Picture a glutamate on the face of a helix, with a nanobody reaching for both its side chain and its backbone. That glutamate belongs to our target, a polymerase nucleotidyl transferase domain-containing protein from the Bacteroidota/Chlorobiota group. Every structure and outcome here comes from prediction, and nobody has measured binding.

Here is the target: MDLLNKHSKELKTFCKANKIRKLSLFGSYLKSTYNENSDIDLLVQFEDDSGYGLLDIARIERELSEIIGKKVDLRTVDELSRYFRGTIVKEAKVKYEAE

And here is the starting nanobody: DVQLVESGGGVVQPGGSLRLSCVASGYVSGISTMGWYRQAPGKEREKVAHILRVGVIVYADSAKGRFTISRDESKNTVYLQMNSLRPEDTAAYYCRALLSGSDNEYWGQGTLVTVSS

Predicted starting complex, target first:
């Protein structure tokens, strides 16, 4: 099926280790423009106490790419436009959520 | 920089086993991912298995169930245990390391695995 489902166990372990609360597909998946050469757009929510800066996010993005086998474009929820944030989050397909 | 040295390649009959080793030296504290790629004659280099610093392991479909990657952090060494080898596993096997916080990747010179009946 999709690459994220193929690696769901590895993603679960990775997300726990990196204080990720929720990880979701969005972007080209939502617009039906996805193909085998497309980057994978992921929306991330971190635990409140992660304390992550830009270098940490870049590292996590790169490591997610290594797990999935395709280039990942990682975005935080806070980066989204206030006018569209609710819609994007609602339509994103959740792939991992912390218990 | 990081230096990677592979060993453990050889000639083996179908159904046999080999264990590859990759020893990392230099700036090893910065390594975020280590793993194995292979390249058969006339084919593109392909991923076999890799292990992240946090312990996450990813296998290619061709390796699942037959190959096992493991790590000895005290020796900065990653192993690939290859069981039930087939002629199509014949390739040069390369160790790869990726540094945390950079785009730098490092490759070993490769170790040859030949599986022939």
């Amino acid at each position: 099926m999709d690459l994220l489902n193929k690696h769901s166990k590895e993603l679960k372990t990775f997300c726990k280790a990196n204080k990720i609360r929720k990880l979701s597909l969005f972007g080209s998946y939502l617009k039906s423009t996805y193909n085998e050469n497309s980057d994978i757009d992921l929306l991330v929510q971190f635990e409140d106490d992660s304390g992550y800066g830009l270098l940490d996010i870049a590292r996590i993005e790169r490591e997610l790419s290594e797990i999935i086998g395709k280039k990942v474009d990682l975005r935080t929820v806070d980066e989204l436009s206030r006018y569209f944030r609710g819609t994007i989050v609602k339509e994103a397909k959740v792939k991992y959520e912390a218990e | 920089d990081v230096q990677l040295v592979e060993s453990g390649g050889g000639v083996v009959q179908p159904g046999g086993s080999l264990r590859l080793s990759c020893v990392a030296s230099g700036y090893v504290s910065g390594i975020s991912t280590m793993g194995w790629y292979r390249q058969a004659p006339g084919k593109e280099r392909e991923k076999v298995a890799h292990i992240l610093r946090v312990g996450v392991i990813v296998y290619a479909d061709s390796a699942k169930g037959r190959f096992t990657i493991s790590r000895d952090e005290s020796k900065n060494t990653v192993y690939l245990q290859m069981n039930s080898l087939r002629p199509e596993d014949t390739a040069a096997y390369y160790c790869r390391a990726l540094l945390s916080g950079s785009d730098n990747e490092y490759w070993g010179q490769g170790t040859l695995v030949t599986v022939s009946s």

Numbering is sequential along each chain, with no antibody scheme. Our glutamate is the target's E66. It forms a salt bridge with the binder's R96, and its backbone hydrogen-bonds to K47 and H50. The binder's CDR2 covers a greasy patch around the target's F14 and I67, while CDR3 meets the target's R62. Each candidate makes a swap in the binder's running best.

## Candidate 1: D103N

Think of D103N as a neutral swap for predicted binding. In CDR3, D103 only grazes the target's R62, so its charge may matter little at this stage. The variant has no reliable placement on the target, though, so hold that reading loosely. We keep the starting design.

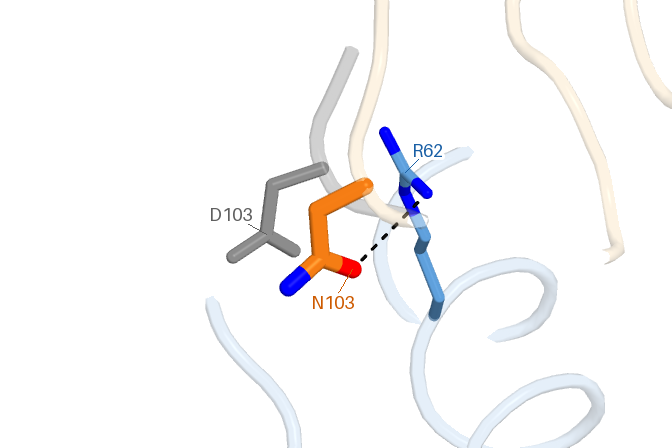
D103N beside the target's R62, with the old side chain gray, the new one orange and target residues blue. Only one of the repeated predictions is pictured each time, with dashes for its possible hydrogen bonds; the description keeps to bonds found in a majority of the models.

## Candidate 2: H50Y

Versus the running best, H50Y is predicted to bind worse. In CDR2, H50 rests against the target's E66 and hydrogen-bonds to its backbone. The longer tyrosine may be unable to reproduce that fit, but its complex is too uncertain to tell. Histidine stays.

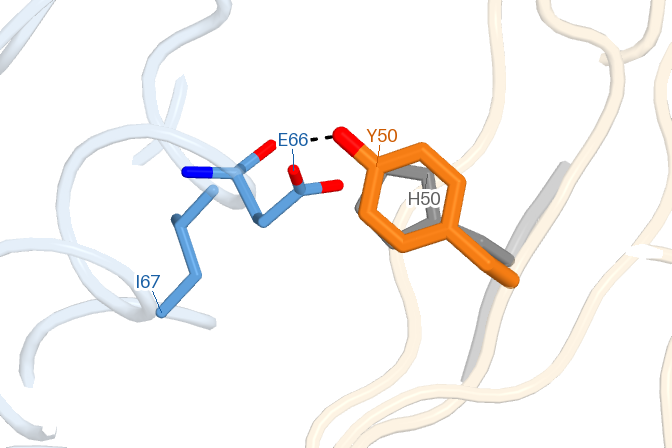
H50Y with the target's E66 and I67.

## Candidate 3: G101Y

If I had to sum up the prediction for G101Y, it'd be "far better." This CDR3 glycine merely brushes the target's R62. Tyrosine lies against the target's L55, D56 and R59 and hydrogen-bonds to D56, while the binder's S100 gains a backbone hydrogen bond to R62. A ring with a polar tip seems well suited to this partly greasy, partly charged surface. This becomes the running best.

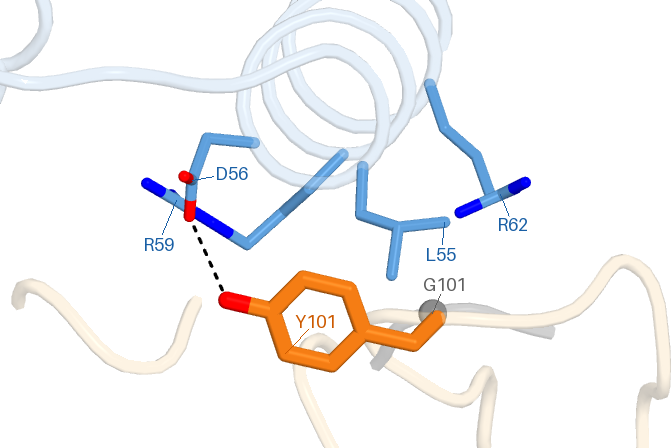
G101Y with the target's L55, D56, R59 and R62.

## Candidate 4: T33V

Introduced into this binder, T33V is an improvement for predicted binding. In CDR1, threonine skims the target's E66, and valine skims both E63 and E66, which hardly explains the gain. Perhaps a methyl suits this spot better than a hydroxyl of similar size. We carry V33 forward.

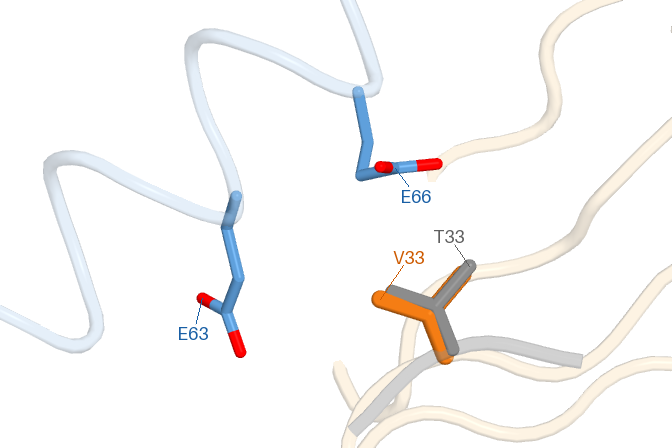
T33V with the target's E63 and E66.

## Candidate 5: L98F

With L98F in place, predicted binding rises. In the running best, this CDR3 leucine leans on the target's E66, whereas phenylalanine spans R62 and E66. Charged side chains have hydrocarbon stems, and a flat ring can lie across them.

The binder's S100 now touches and hydrogen-bonds to the target's E63, which L52 lets go, and Y101 gains a backbone hydrogen bond to R62. F98 joins Y101 and V33 in the running best.

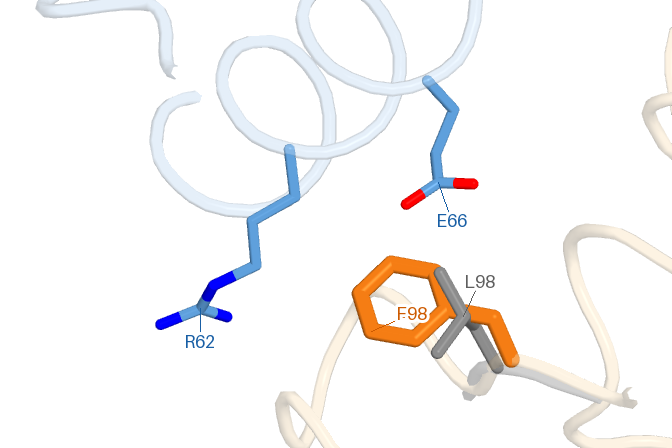
L98F with the target's R62 and E66.

## Candidate 6: L52Y

The L52Y variant is predicted to bind the target far worse. L52, in CDR2, nestles against the target's F14 and I67. With tyrosine, no dependable arrangement emerges, so I can only suggest that it is too bulky or too polar for this patch. We keep leucine.

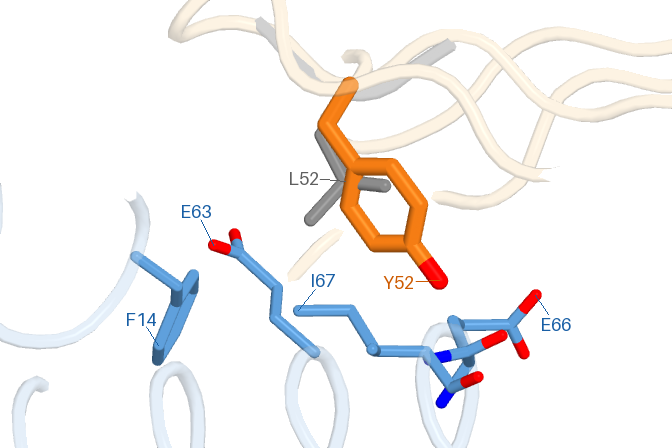
L52Y laid onto the earlier design's pose, with the target's F14, E63, E66 and I67.

## Candidate 7: V56S

Think of V56S as a large downgrade to predicted binding. This CDR2 valine sits among the target's E10, T13, F14 and I67. Serine is smaller and polar, so it probably covers that surface poorly, though the variant's position on the target is unresolved. Valine stays.

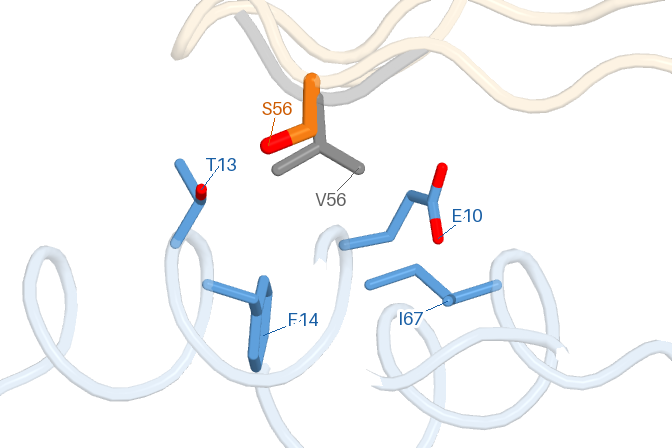
V56S laid onto the earlier design's pose, with the target's E10, T13, F14 and I67.

## Candidate 8: V33L

Versus the running best, V33L is expected to bind far worse. By now V33 rests against the target's E66, and leucine does too. But the binder's F98 loses E66, and S100 loses its contact with R59 and its hydrogen bond to E63. New backbone bonds from L99 and S102 to R62 apparently don't compensate. I infer that the longer side chain crowds CDR3. We keep V33.

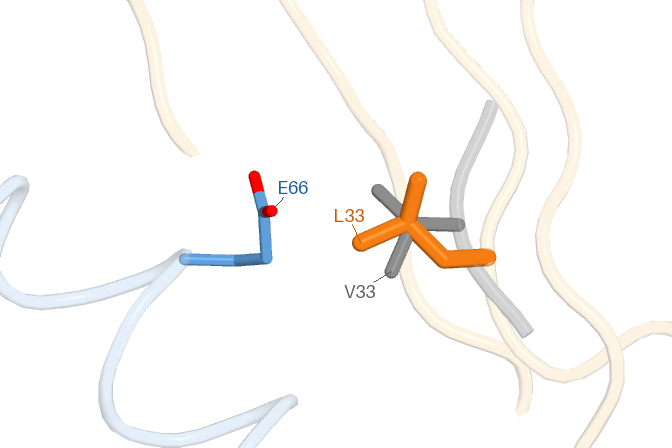
V33L with the target's E66.

## Candidate 9: I57L

My summary of the prediction for I57L would be "far worse." Either side chain at this CDR2 position only brushes the target's E10, so direct contact doesn't explain it. Further away, the binder's S100 gives up E63, L52 picks it up, and Y101 loses its backbone bond to R62. Isoleucine may help set the binder's shape, and it stays.

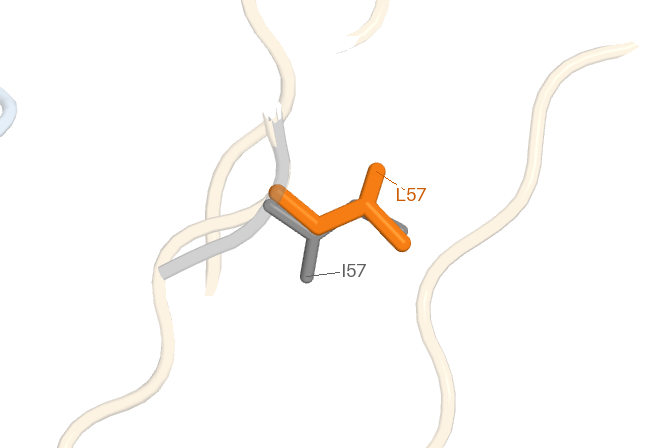
I57L, with no target residue close enough to draw.

## Candidate 10: S102R

Introduced into this binder, S102R is a neutral change for predicted binding. The CDR3 serine grazes the target's R62, and arginine finds no lasting partner. Little seems to be lost or gained, and the running best is unchanged.

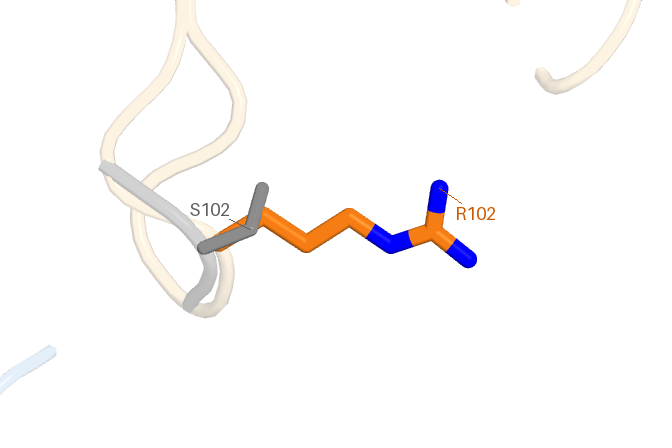
S102R, with no target residue near enough to show.

## Candidate 11: D103V

With D103V in place, predicted binding falls sharply. Unlike in the starting design, D103 now lies against the target's R62 and forms a salt bridge with it. Valine hardly reaches R62. The binder's S100 also loses E63, and Y101 loses a hydrogen bond to R59, while L99 and S102 bond to R62 through the backbone.

Asparagine looked neutral here, but in an earlier loop without this bridge. The present CDR3 arrangement may need a polar residue at this position. Aspartate stays.

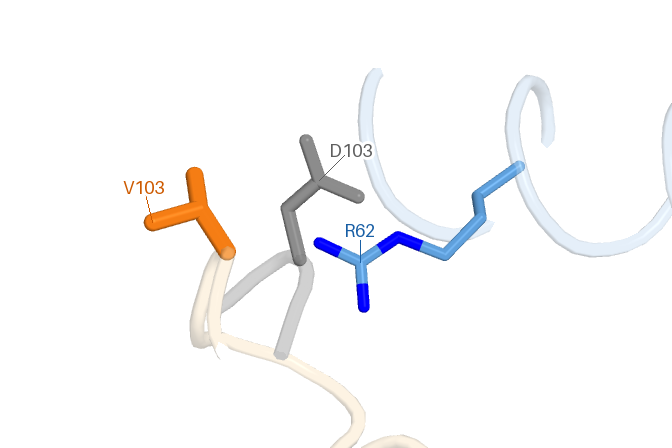
D103V with the target's R62.

## Candidate 12: F98I

The F98I variant binds the target far worse in the prediction. Isoleucine keeps the target's E66 but loses R62, and the binder's S100 contacts with E63 and Y101 backbone bond to R62 go too. Leucine also trailed phenylalanine, which suggests that greasiness alone is not enough and a ring's breadth matters. We keep F98.

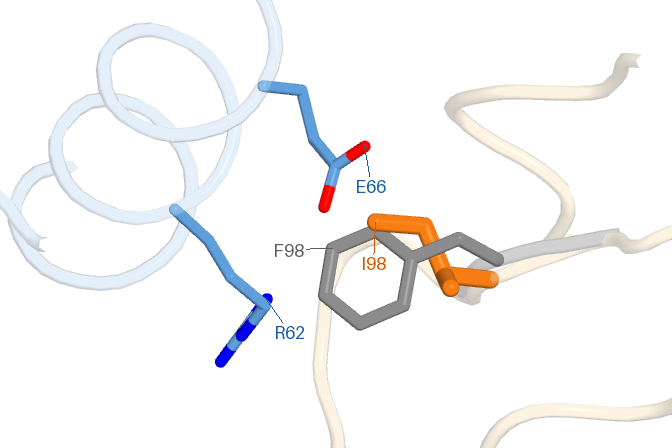
F98I with the target's R62 and E66.

## Candidate 13: V56T

Think of V56T as a major downgrade to computed binding. Threonine keeps the target's E10 and I67 but loses T13 and F14. Elsewhere, the binder's S32 loses a hydrogen bond to E63, S100 leaves R59, and D103 loses its salt bridge. Threonine is nearly valine's shape, so this result and the serine one both point to a need for a nonpolar side chain. Valine stays.

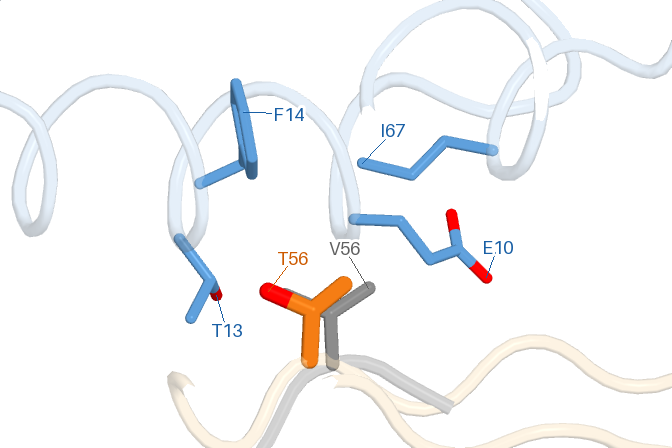
V56T with the target's E10, T13, F14 and I67.

## Candidate 14: R96K

Versus the running best, R96K is modelled to bind worse. In CDR3, R96 forms a salt bridge with the target's E66, while lysine scarcely makes contact. The charge is the same, so arginine's reach and broad, forked tip are probably what count. We keep it.

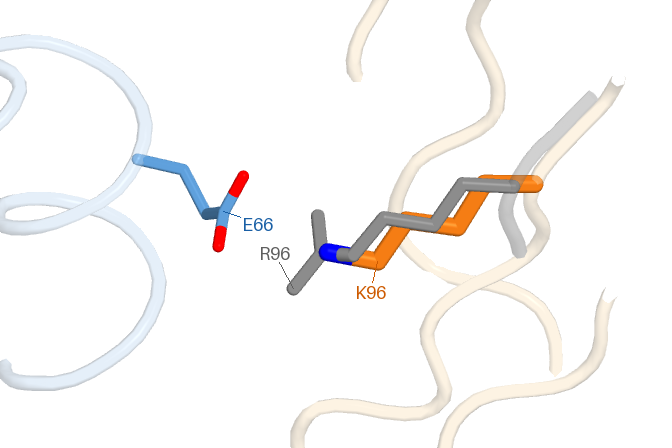
R96K with the target's E66.

## Candidate 15: S32Q

If I had to sum up S32Q, it'd be "far worse" for predicted binding. In CDR1, S32 hydrogen-bonds to the target's E63. Glutamine can also donate hydrogen bonds but may be too long for the gap. That is a guess, since the variant has no trustworthy pose. Serine stays.

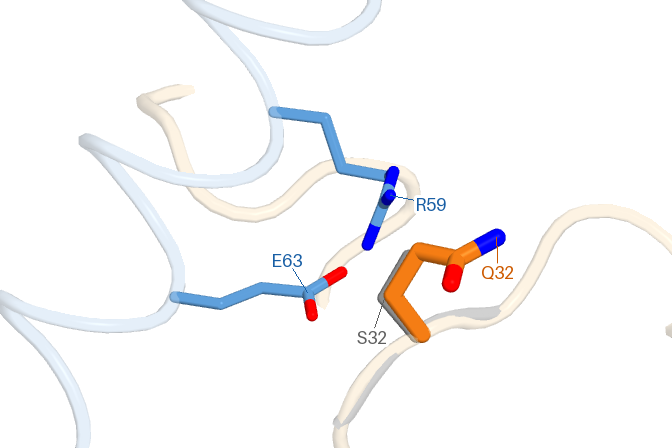
S32Q laid onto the earlier design's pose, with the target's R59 and E63.

## Candidate 16: F98Y

Introduced into this binder, F98Y makes little difference to predicted binding. Tyrosine spans the target's R62 and E66 as phenylalanine does, supporting the idea that the ring matters. The binder's D103 loses its salt bridge to R62 at no evident cost, so that bridge alone probably doesn't explain the D103V result. F98 remains in the running best.

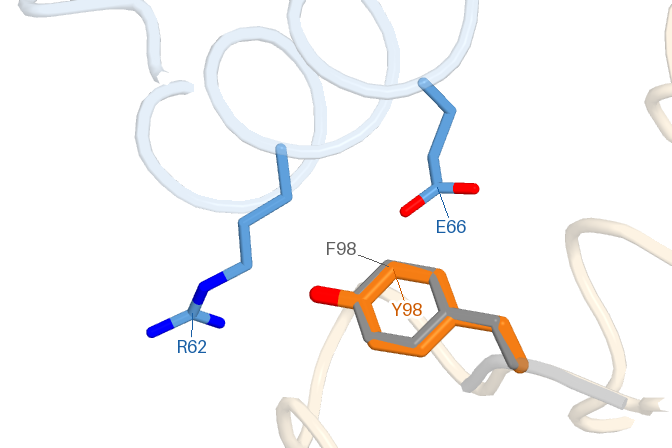
F98Y with the target's R62 and E66.

## Candidate 17: I57S

With I57S in place, expected binding falls steeply. Like isoleucine, serine only skims the target's E10. The binder's L52 gains contact with E63, and S32 loses its hydrogen bond there. As with leucine, direct contacts offer no explanation, and isoleucine's particular shape may be supporting CDR2. We keep it.

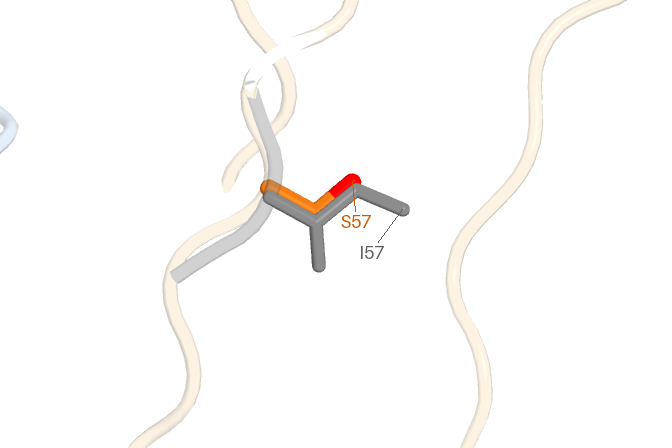
I57S, with no target residue within drawing range.

## Candidate 18: S100D

The S100D variant is predicted to bind the target far worse. In CDR3, S100 touches the target's R59 and E63, hydrogen-bonds to E63, and bonds to R62 through the backbone. Aspartate instead puts a negative charge beside E63, and the two likely repel. The binder's S32 and Y101 also lose their hydrogen bonds to E63 and R59 respectively, and F98 loses E66. Serine stays.

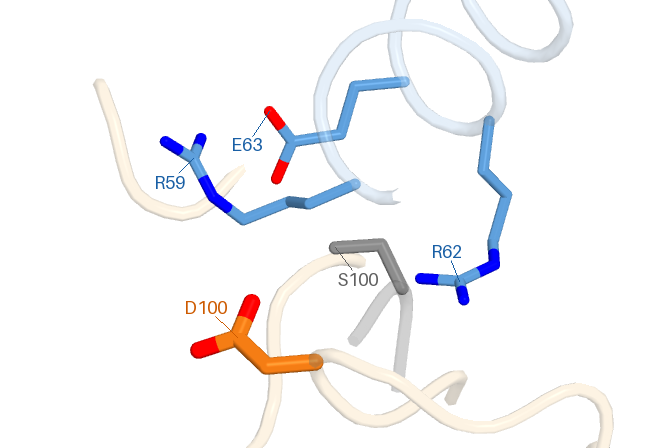
S100D with the target's R59, R62 and E63.

## What this target wants

The overall best carries T33V, L98F and G101Y. It is predicted to bind far better than the start, and its modelled interface is a confident one.

Here is its sequence: DVQLVESGGGVVQPGGSLRLSCVASGYVSGISVMGWYRQAPGKEREKVAHILRVGVIVYADSAKGRFTISRDESKNTVYLQMNSLRPEDTAAYYCRAFLSYSDNEYWGQGTLVTVSS

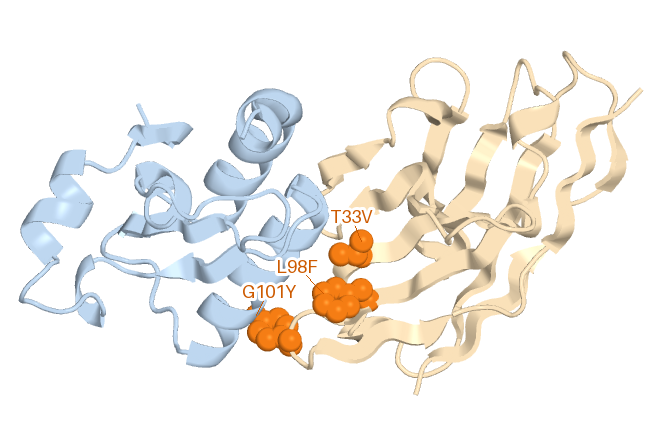
The whole final complex, with the target pale blue, the binder pale orange and the side chains that differ from the start as orange spheres.

So what do the predictions favor on this helical site? Over the target's F14 and I67, they favor modest, nonpolar side chains at the binder's L52 and V56. V54, V58 and the salt bridge from D61 to the target's K6 complete that side, though none was varied.

Around the target's E66, they favor the binder's H50, an arginine at 96 and a compact valine at 33. An aromatic ring at 98 spans R62 and E66, and tyrosine at 101 extends the interface to the target's L55, D56 and R59. The target's E63 is well served by the binder's small hydrogen-bond donors, S32 and S100. Aspartate at 103 and isoleucine at 57 are worth keeping, while 102 tolerates arginine.

The predictions argue against a hydroxyl at binder position 56, extra bulk at 32, 33, 50 or 52, and a negative charge next to the target's E63. They also caution against trusting a swap because it looks conservative: V56T, I57L and R96K all lower predicted binding.